# Fitting a minibinder to the helices of a plant GrpE

How does a small protein grip a surface where greasy and charged side chains sit side by side? The site here, on a GrpE protein homolog from flowering plants (Mesangiospermae), posed that problem. It was mostly helical, with leucines and valines to bury and polar groups that needed either partners or water.

The target sequence: MLQNFAKSLLDVADNLERASSVVKESFSKIDASKDSVGAVPLLKTLLEGVEMTEKLLLEVFRKFGVEKYDPTNEQFDPHRHHAVFQIPDASKPPGTVAVVLKPGYMLYNRIIRPAEVGEQQ

The starting design, a 93-residue minibinder: SHEERIKKIFELAAKELIKALKDNLKFAKFVEKNPEKFEIFEFVKEQLSKQVEKILEHPEYYSEETRKELKELLKKLDEAKKKIEKIKKELEQ

Predicted structure:
């Protein structure tokens, strides 16, 4: 059943999300007033294109009943989450999902990929 | 420097797009066995190609190696598209 939706397509979505995250994080460190070559507008255009591509891909996923699932701040649930590490010092209650490394995906109401998370210790 | 940091950002984003292109090429292998999924493959290929074309319009921000890899992956995706189209046509007979 789960093999009808290829893992590699979910990986495409992951890579688009990482591309947009890399650009956004780096963008916050750039002083646009010092951009003598006009690179900032081009970077914004790239970010917008990557974000639109990701959005459209997720819309295709929804047409096939596949929903992205981000359990940040939810109670850890081993049926829905795969803990990769635990965070020992946190502002959140123990046993909660503190950070999401990879989102999970559901096919209608079934988990087809658990979220990979850092659990609050 | 400021300009070196900007070029590094462009290069890092391009490398993530390279990973996405490679994953879509892997998805193409799945579609060869499940050709009813061709429209998804084609859609993803088209969207990624648009981003690569934007990158290649401004080659000064990207290494030659990265630009060559992007072009090669687009070519491989075109070949995969043609292969799947042939498979679909044969199944409709």
């Amino acid at each position: 059943m789960l093999q009808n939706f290829a893992k590699s397509l979910l990986d495409v979505a992951d890579n688009l999300e990482r591309a947009s995250s890399v650009v956004k994080e780096s963008f916050s460190k750039i002083d646009a007033s010092k951009d003598s070559v006009g690179a900032v507008p081009l970077l914004k255009t790239l970010l917008e294109g990557v974000e639109m591509t990701e959005k459209l891909l997720l819309e295709v996923f929804r047409k096939f009943g596949v929903e992205k699932y981000d359990p940040t701040n939810e109670q850890f649930d081993p049926h829905r989450h795969h803990a990769v590490f635990q965070i020992p010092d946190a502002s959140k209650p123990p046993g909660t999902v503190a950070v999401v490394l990879k989102p999970g995906y559901m096919l209608y109401n079934r988990i087809i990929r658990p979220a990979e998370v850092g659990e609050q210790q | 420097s400021h300009e070196e940091r900007i070029k590094k950002i462009f290069e890092l984003a391009a490398k993530e797009l390279i990973k996405a292109l490679k994953d879509n090429l892997k998805f193409a292998k799945f579609v060869e066995k499940n050709p009813e999924k061709f429209e998804i493959f084609e859609f993803v290929k088209e969207q990624l190609s648009k981003q690569v074309e934007k990158i290649l319009e401004h080659p000064e921000y990207y290494s030659e190696e990265t630009r060559k890899e992007l072009k090669e992956l687009l070519k491989k995706l075109d070949e995969a598209k043609k292969k799947i189209e042939k498979i679909k046509k044969e199944l409709e007979q």

Binding was assessed by scoring the interfaces of predicted complexes, so structures and outcomes alike were computed, not measured. A script chose the replacements, and each candidate was built from and compared with the reference, the best design so far.

## 1. Y61M

The first candidate, Y61M, was a poorer predicted binder than the start. Y61, in a binder loop, had rested against target A39 and L42. With methionine, the model could not place the binder reliably, so a flexible chain may have been a poor stand-in for a flat ring.

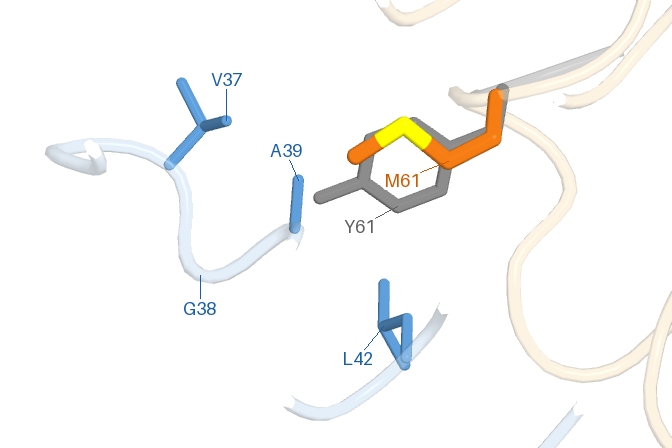
Y61M beside target V37, G38, A39 and L42, with the old side chain gray, the new one orange and target residues blue. In every panel, a dashed line is a polar contact in that particular model; some don't hold up in repeat predictions, and the text doesn't count them.

## 2. Q51L

Q51L was superior by the score and became the reference. In the binder's second helix, glutamine had touched target G49 and hydrogen-bonded to its backbone. Leucine gave up that bond but lay against G49, V50 and T53, while binder I9 gained target V23. The wider nonpolar contact probably outweighed the lost bond.

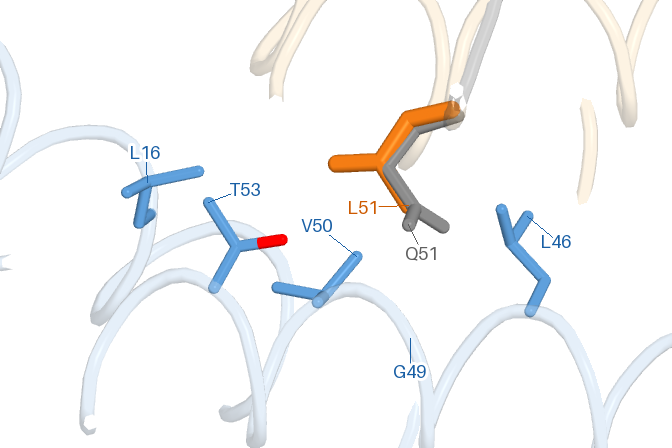
Q51L with target L16, L46, G49, V50 and T53.

## 3. F27I and L48F

Together, F27I and L48F made a candidate less likely to bind, by the model. In the first helix, F27 had contacted target L9, and isoleucine reached F5 and S8 as well. In the second, L48 had only grazed target L16, whereas phenylalanine met both V12 and L16.

Binder F30 also gained target M1, but binder K19 lost a backbone hydrogen bond to target N15. More contacts did not mean a better fit, and neither replacement could be blamed alone.

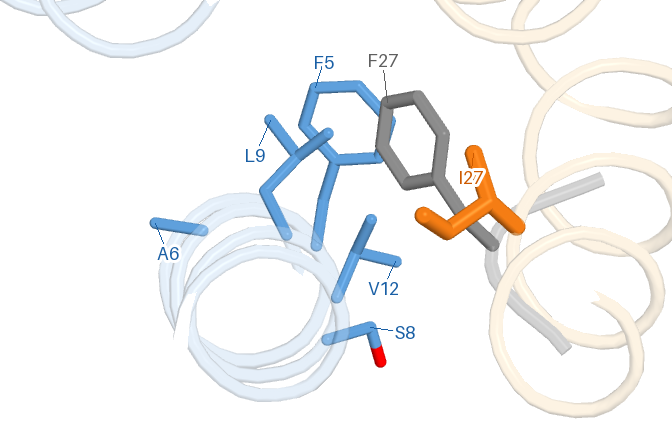
F27I with target F5, A6, S8, L9 and V12.

## 4. A20T

A20T was inferior by the score. This first-helix alanine had just brushed target V12 and N15, and threonine pressed against both, plus L16. Elsewhere, binder I9, F10 and K19 lost their packing with target V23, L46 and N15, respectively. The larger side chain may have nudged the helix out of its seat.

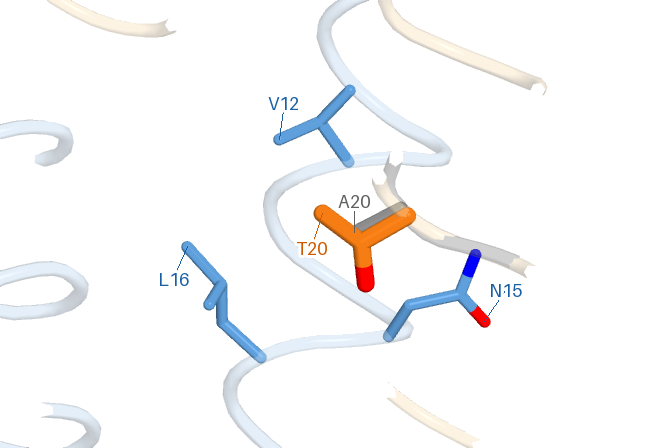
A20T with target V12, N15 and L16.

## 5. F10L

F10L gave a much poorer predicted binder. From the first helix, F10 had nestled among target L42, L43 and L46, and with leucine no dependable complex emerged. Being hydrophobic was apparently not enough, as this patch seemed to need the ring's size and shape.

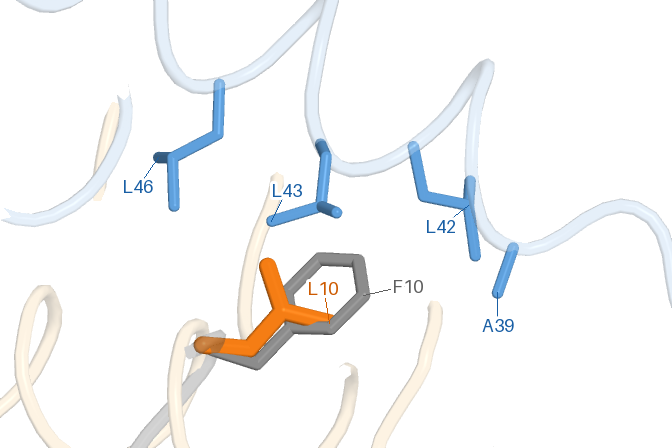
F10L with target A39, L42, L43 and L46.

## 6. K19E and D23S

The candidate carrying K19E and D23S, both in the first helix, was more likely to bind, by the model, and took over as the reference. Binder D23 had sat close to target D11, one negative charge beside another. Serine removed that pairing while keeping the contacts with D11 and V12 and the hydrogen bond to N15.

At binder position 19, glutamate kept the backbone hydrogen bond to target N15 but no longer packed against it. It also displaced a lysine that, in the starting design, had lain near the positive target R18. Relief of repulsion was a plausible explanation, though neither replacement was tested alone.

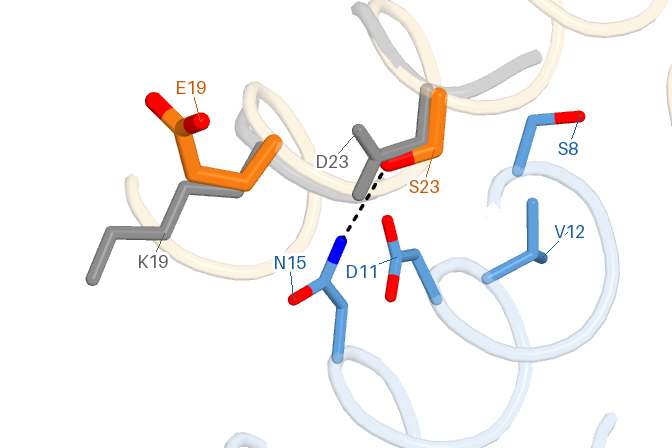
D23S and K19E with target S8, D11, V12 and N15.

## 7. E16N

E16N was roughly level by the score, so the reference stayed. This first-helix glutamate had formed a salt bridge with target R18. Asparagine lost the bridge but still lay against R18 and A19, and binder E19 picked up contact with target N15. The bridge seemed to add little, perhaps because water competes well for such charges.

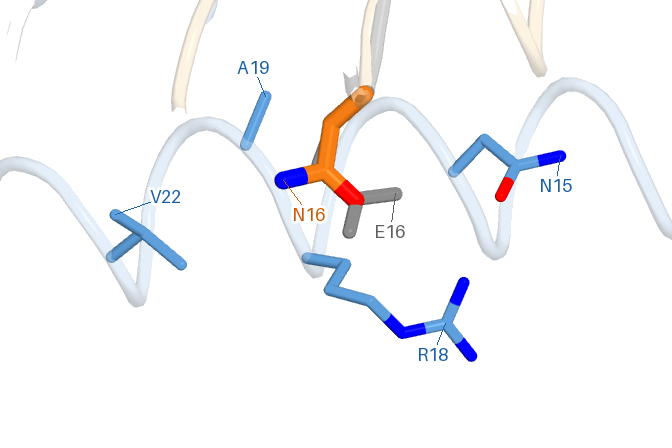
E16N with target N15, R18, A19 and V22.

## 8. H58Y

With H58Y, the candidate was far less likely to bind, by the model. Both histidine and tyrosine at this loop position contacted target L42. Farther away, binder A20 gained target V12, and binder S23 lost its hydrogen bond to target N15. These modest shifts did not clearly explain so large a drop.

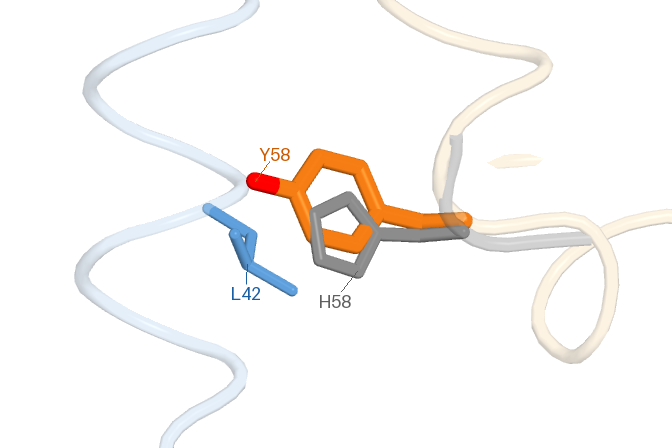
H58Y with target L42.

## 9. I9L and Y61L

The pair I9L and Y61L was far inferior by the score. I9, in the binder's first helix, had fitted among target V23, S26, I30 and L43, while Y61 had covered target A39 and L42. The candidate had no trustworthy docked position. Losing the ring at 61 was a suspect, given Y61M, but the altered branching at 9 could also have mattered.

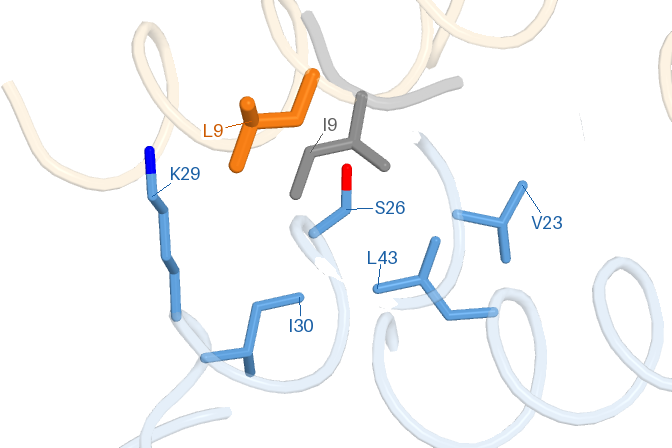
I9L with target V23, S26, K29, I30 and L43.

## 10. A20Y

A20Y produced a far poorer predicted binder. The binder's alanine had sat against target N15, and with tyrosine the model could not settle on an arrangement. Taken with the threonine result, this suggested a tight approach between helices, with little room beyond a methyl group.

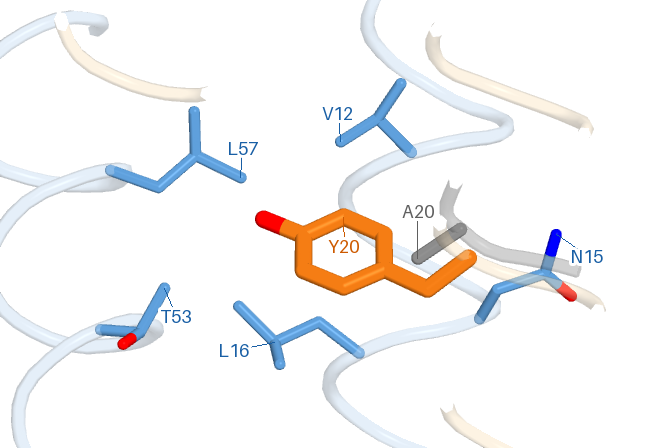
A20Y with target V12, N15, L16, T53 and L57.

## 11. F30I

F30I left the candidate about as likely to bind, by the model, and was not kept. In the reference, this first-helix phenylalanine only skimmed target F5, and isoleucine likewise skimmed A6 and S8. Binder I6 gained target I30. With such light contact, the position probably depended little on its ring.

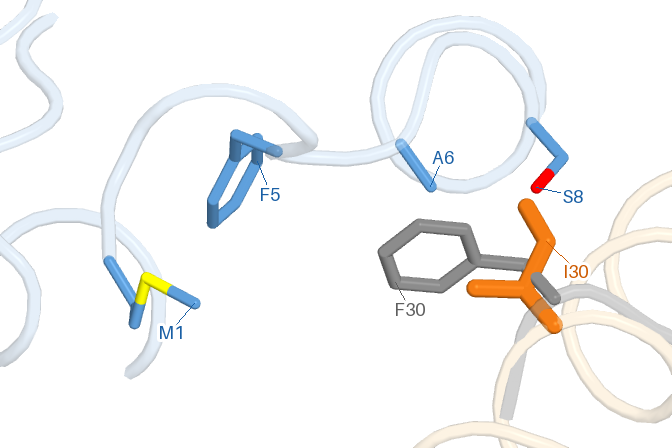
F30I with target M1, F5, A6 and S8.

## 12. F10V and K54Y

Combining F10V with K54Y was greatly inferior by the score. Of the three target leucines that F10 had met, valine kept only L46. In the binder's second helix, K54 had touched target T45; tyrosine contacted L42, T45 and L46 and hydrogen-bonded to the backbone of L42.

Those additions did not rescue the candidate. Shrinking position 10 was the likelier cause, given F10L, though K54Y was never tried by itself.

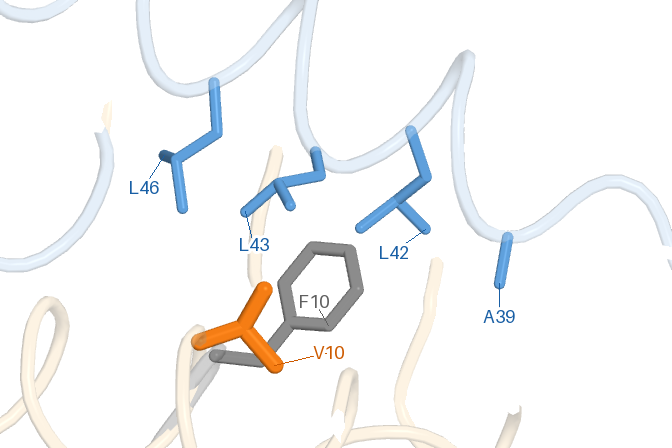
F10V with target A39, L42, L43 and L46.

## 13. H2F

H2F made a better predicted binder and became the new reference. At the start of the first helix, histidine had contacted target K34 and D35. Phenylalanine kept both and added I30, D31 and V40, while binder R5 gained target I30 and binder I9 gained target F27. The more hydrophobic ring probably suited the nonpolar surface of target I30 and V40, steadying this end of the helix.

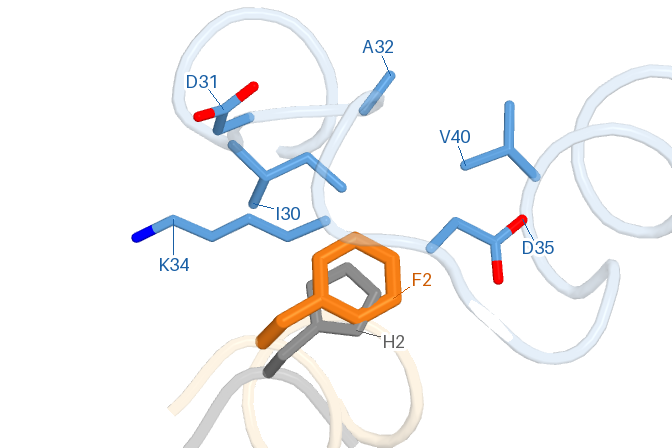
H2F with target I30, D31, A32, K34, D35 and V40.

## 14. A20H and Y61I

A20H with Y61I was much less likely to bind, by the model. Binder A20 had contacted target N15, and binder Y61 target A39 and L42, but the candidate could not be docked with confidence. It both enlarged position 20 and removed the ring at 61, and each kind of change had already been costly alone. Either could have been responsible.

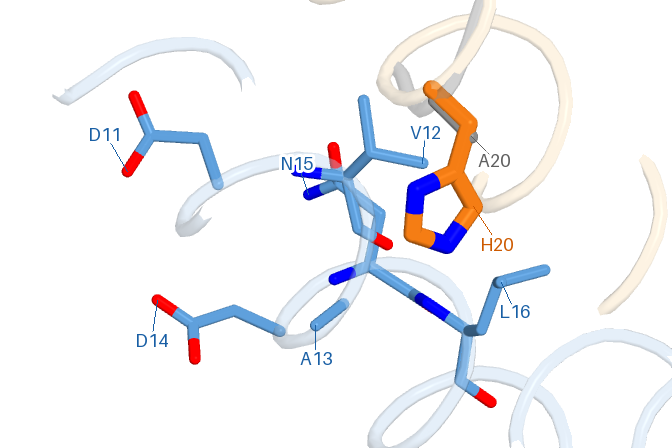
A20H, with the variant laid onto the earlier design's pose, beside target D11, V12, A13, D14, N15 and L16.

## 15. E16Q and K37M

E16Q and K37M together gave a comparable predicted binder, leaving the reference in place. Glutamine kept contact with target R18 and A19 without the salt bridge, much as asparagine had. In a binder loop, K37 had grazed target N4 and F64, and methionine grazed only N4.

Binder E19 gained target N15, while binder F2, I9 and A20 lost target I30, F27 and N15, respectively. Again, the charge at position 16 looked dispensable.

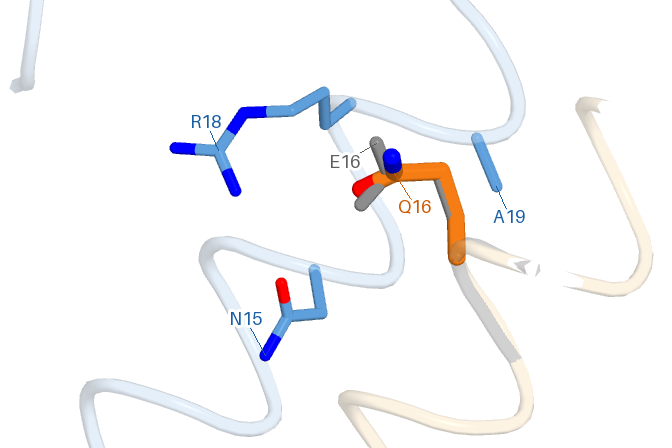
E16Q with target N15, R18 and A19.

## 16. Y61F

Y61F was about even by the score and was not carried forward. Phenylalanine covered target A39 and L42 as tyrosine had, and binder I55 gained target L46. Since every candidate with methionine, leucine or isoleucine here had fared worse, the ring appeared to matter more than its hydroxyl.

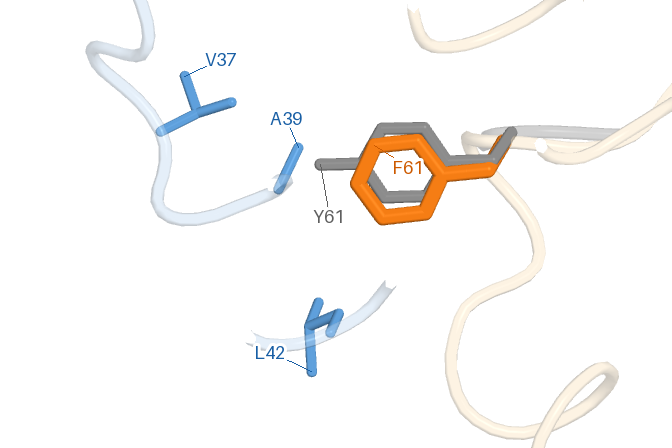
Y61F with target V37, A39 and L42.

## 17. A13S

A13S yielded a similar predicted binder, and the reference stood. This first-helix alanine had lightly touched target A19, V22, V23 and L46, and serine brushed all but L46. Binder F10 and L17 gained target L46 and A19, while binder F2 and I9 lost target I30 and F27. Serine was presumably small enough to fit, with its hydroxyl offering little to these nonpolar neighbors.

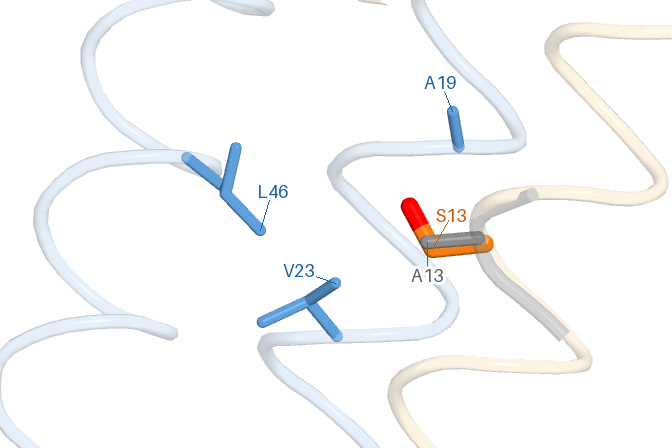
A13S with target A19, V23 and L46.

## The design and its target

The best design overall came from candidate 13 and carried Q51L, K19E, D23S and H2F. It was a far better predicted binder than the start, with a confidently modelled interface.

Its sequence: SFEERIKKIFELAAKELIEALKSNLKFAKFVEKNPEKFEIFEFVKEQLSKLVEKILEHPEYYSEETRKELKELLKKLDEAKKKIEKIKKELEQ

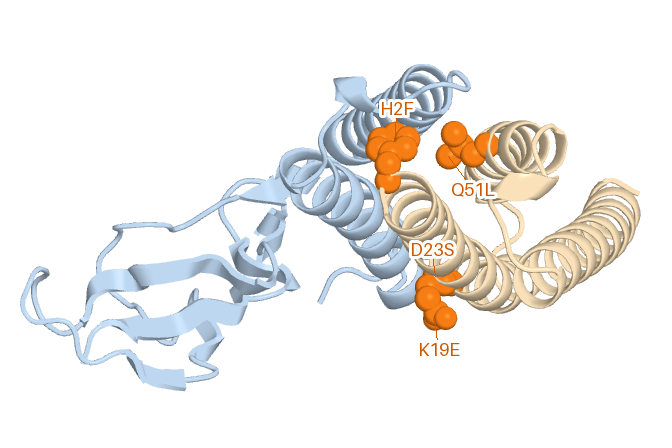
The whole final complex, with the target pale blue, the binder pale orange and side chains that differ from the start as orange spheres.

So what did this target want? The predictions favored well-shaped hydrophobic side chains: phenylalanine at binder position 10 against target L42 and L43, another at 2 against target I30 and V40, and tyrosine or phenylalanine at 61 over target A39 and L42. They also favored leucine at binder position 51, beside target G49 and V50. Binder I9, F27, I40 and F43 supplied further nonpolar contact, although none was tested alone.

Around target D11 and N15, the predictions favored alanine at binder position 20 and, as a pair, glutamate at 19 with neutral serine at 23. Binder positions 13, 16 and 30 tolerated the replacements tried. The changes to avoid, by the model, were shrinking position 10, enlarging 20, removing the ring at 61 and putting tyrosine in place of H58.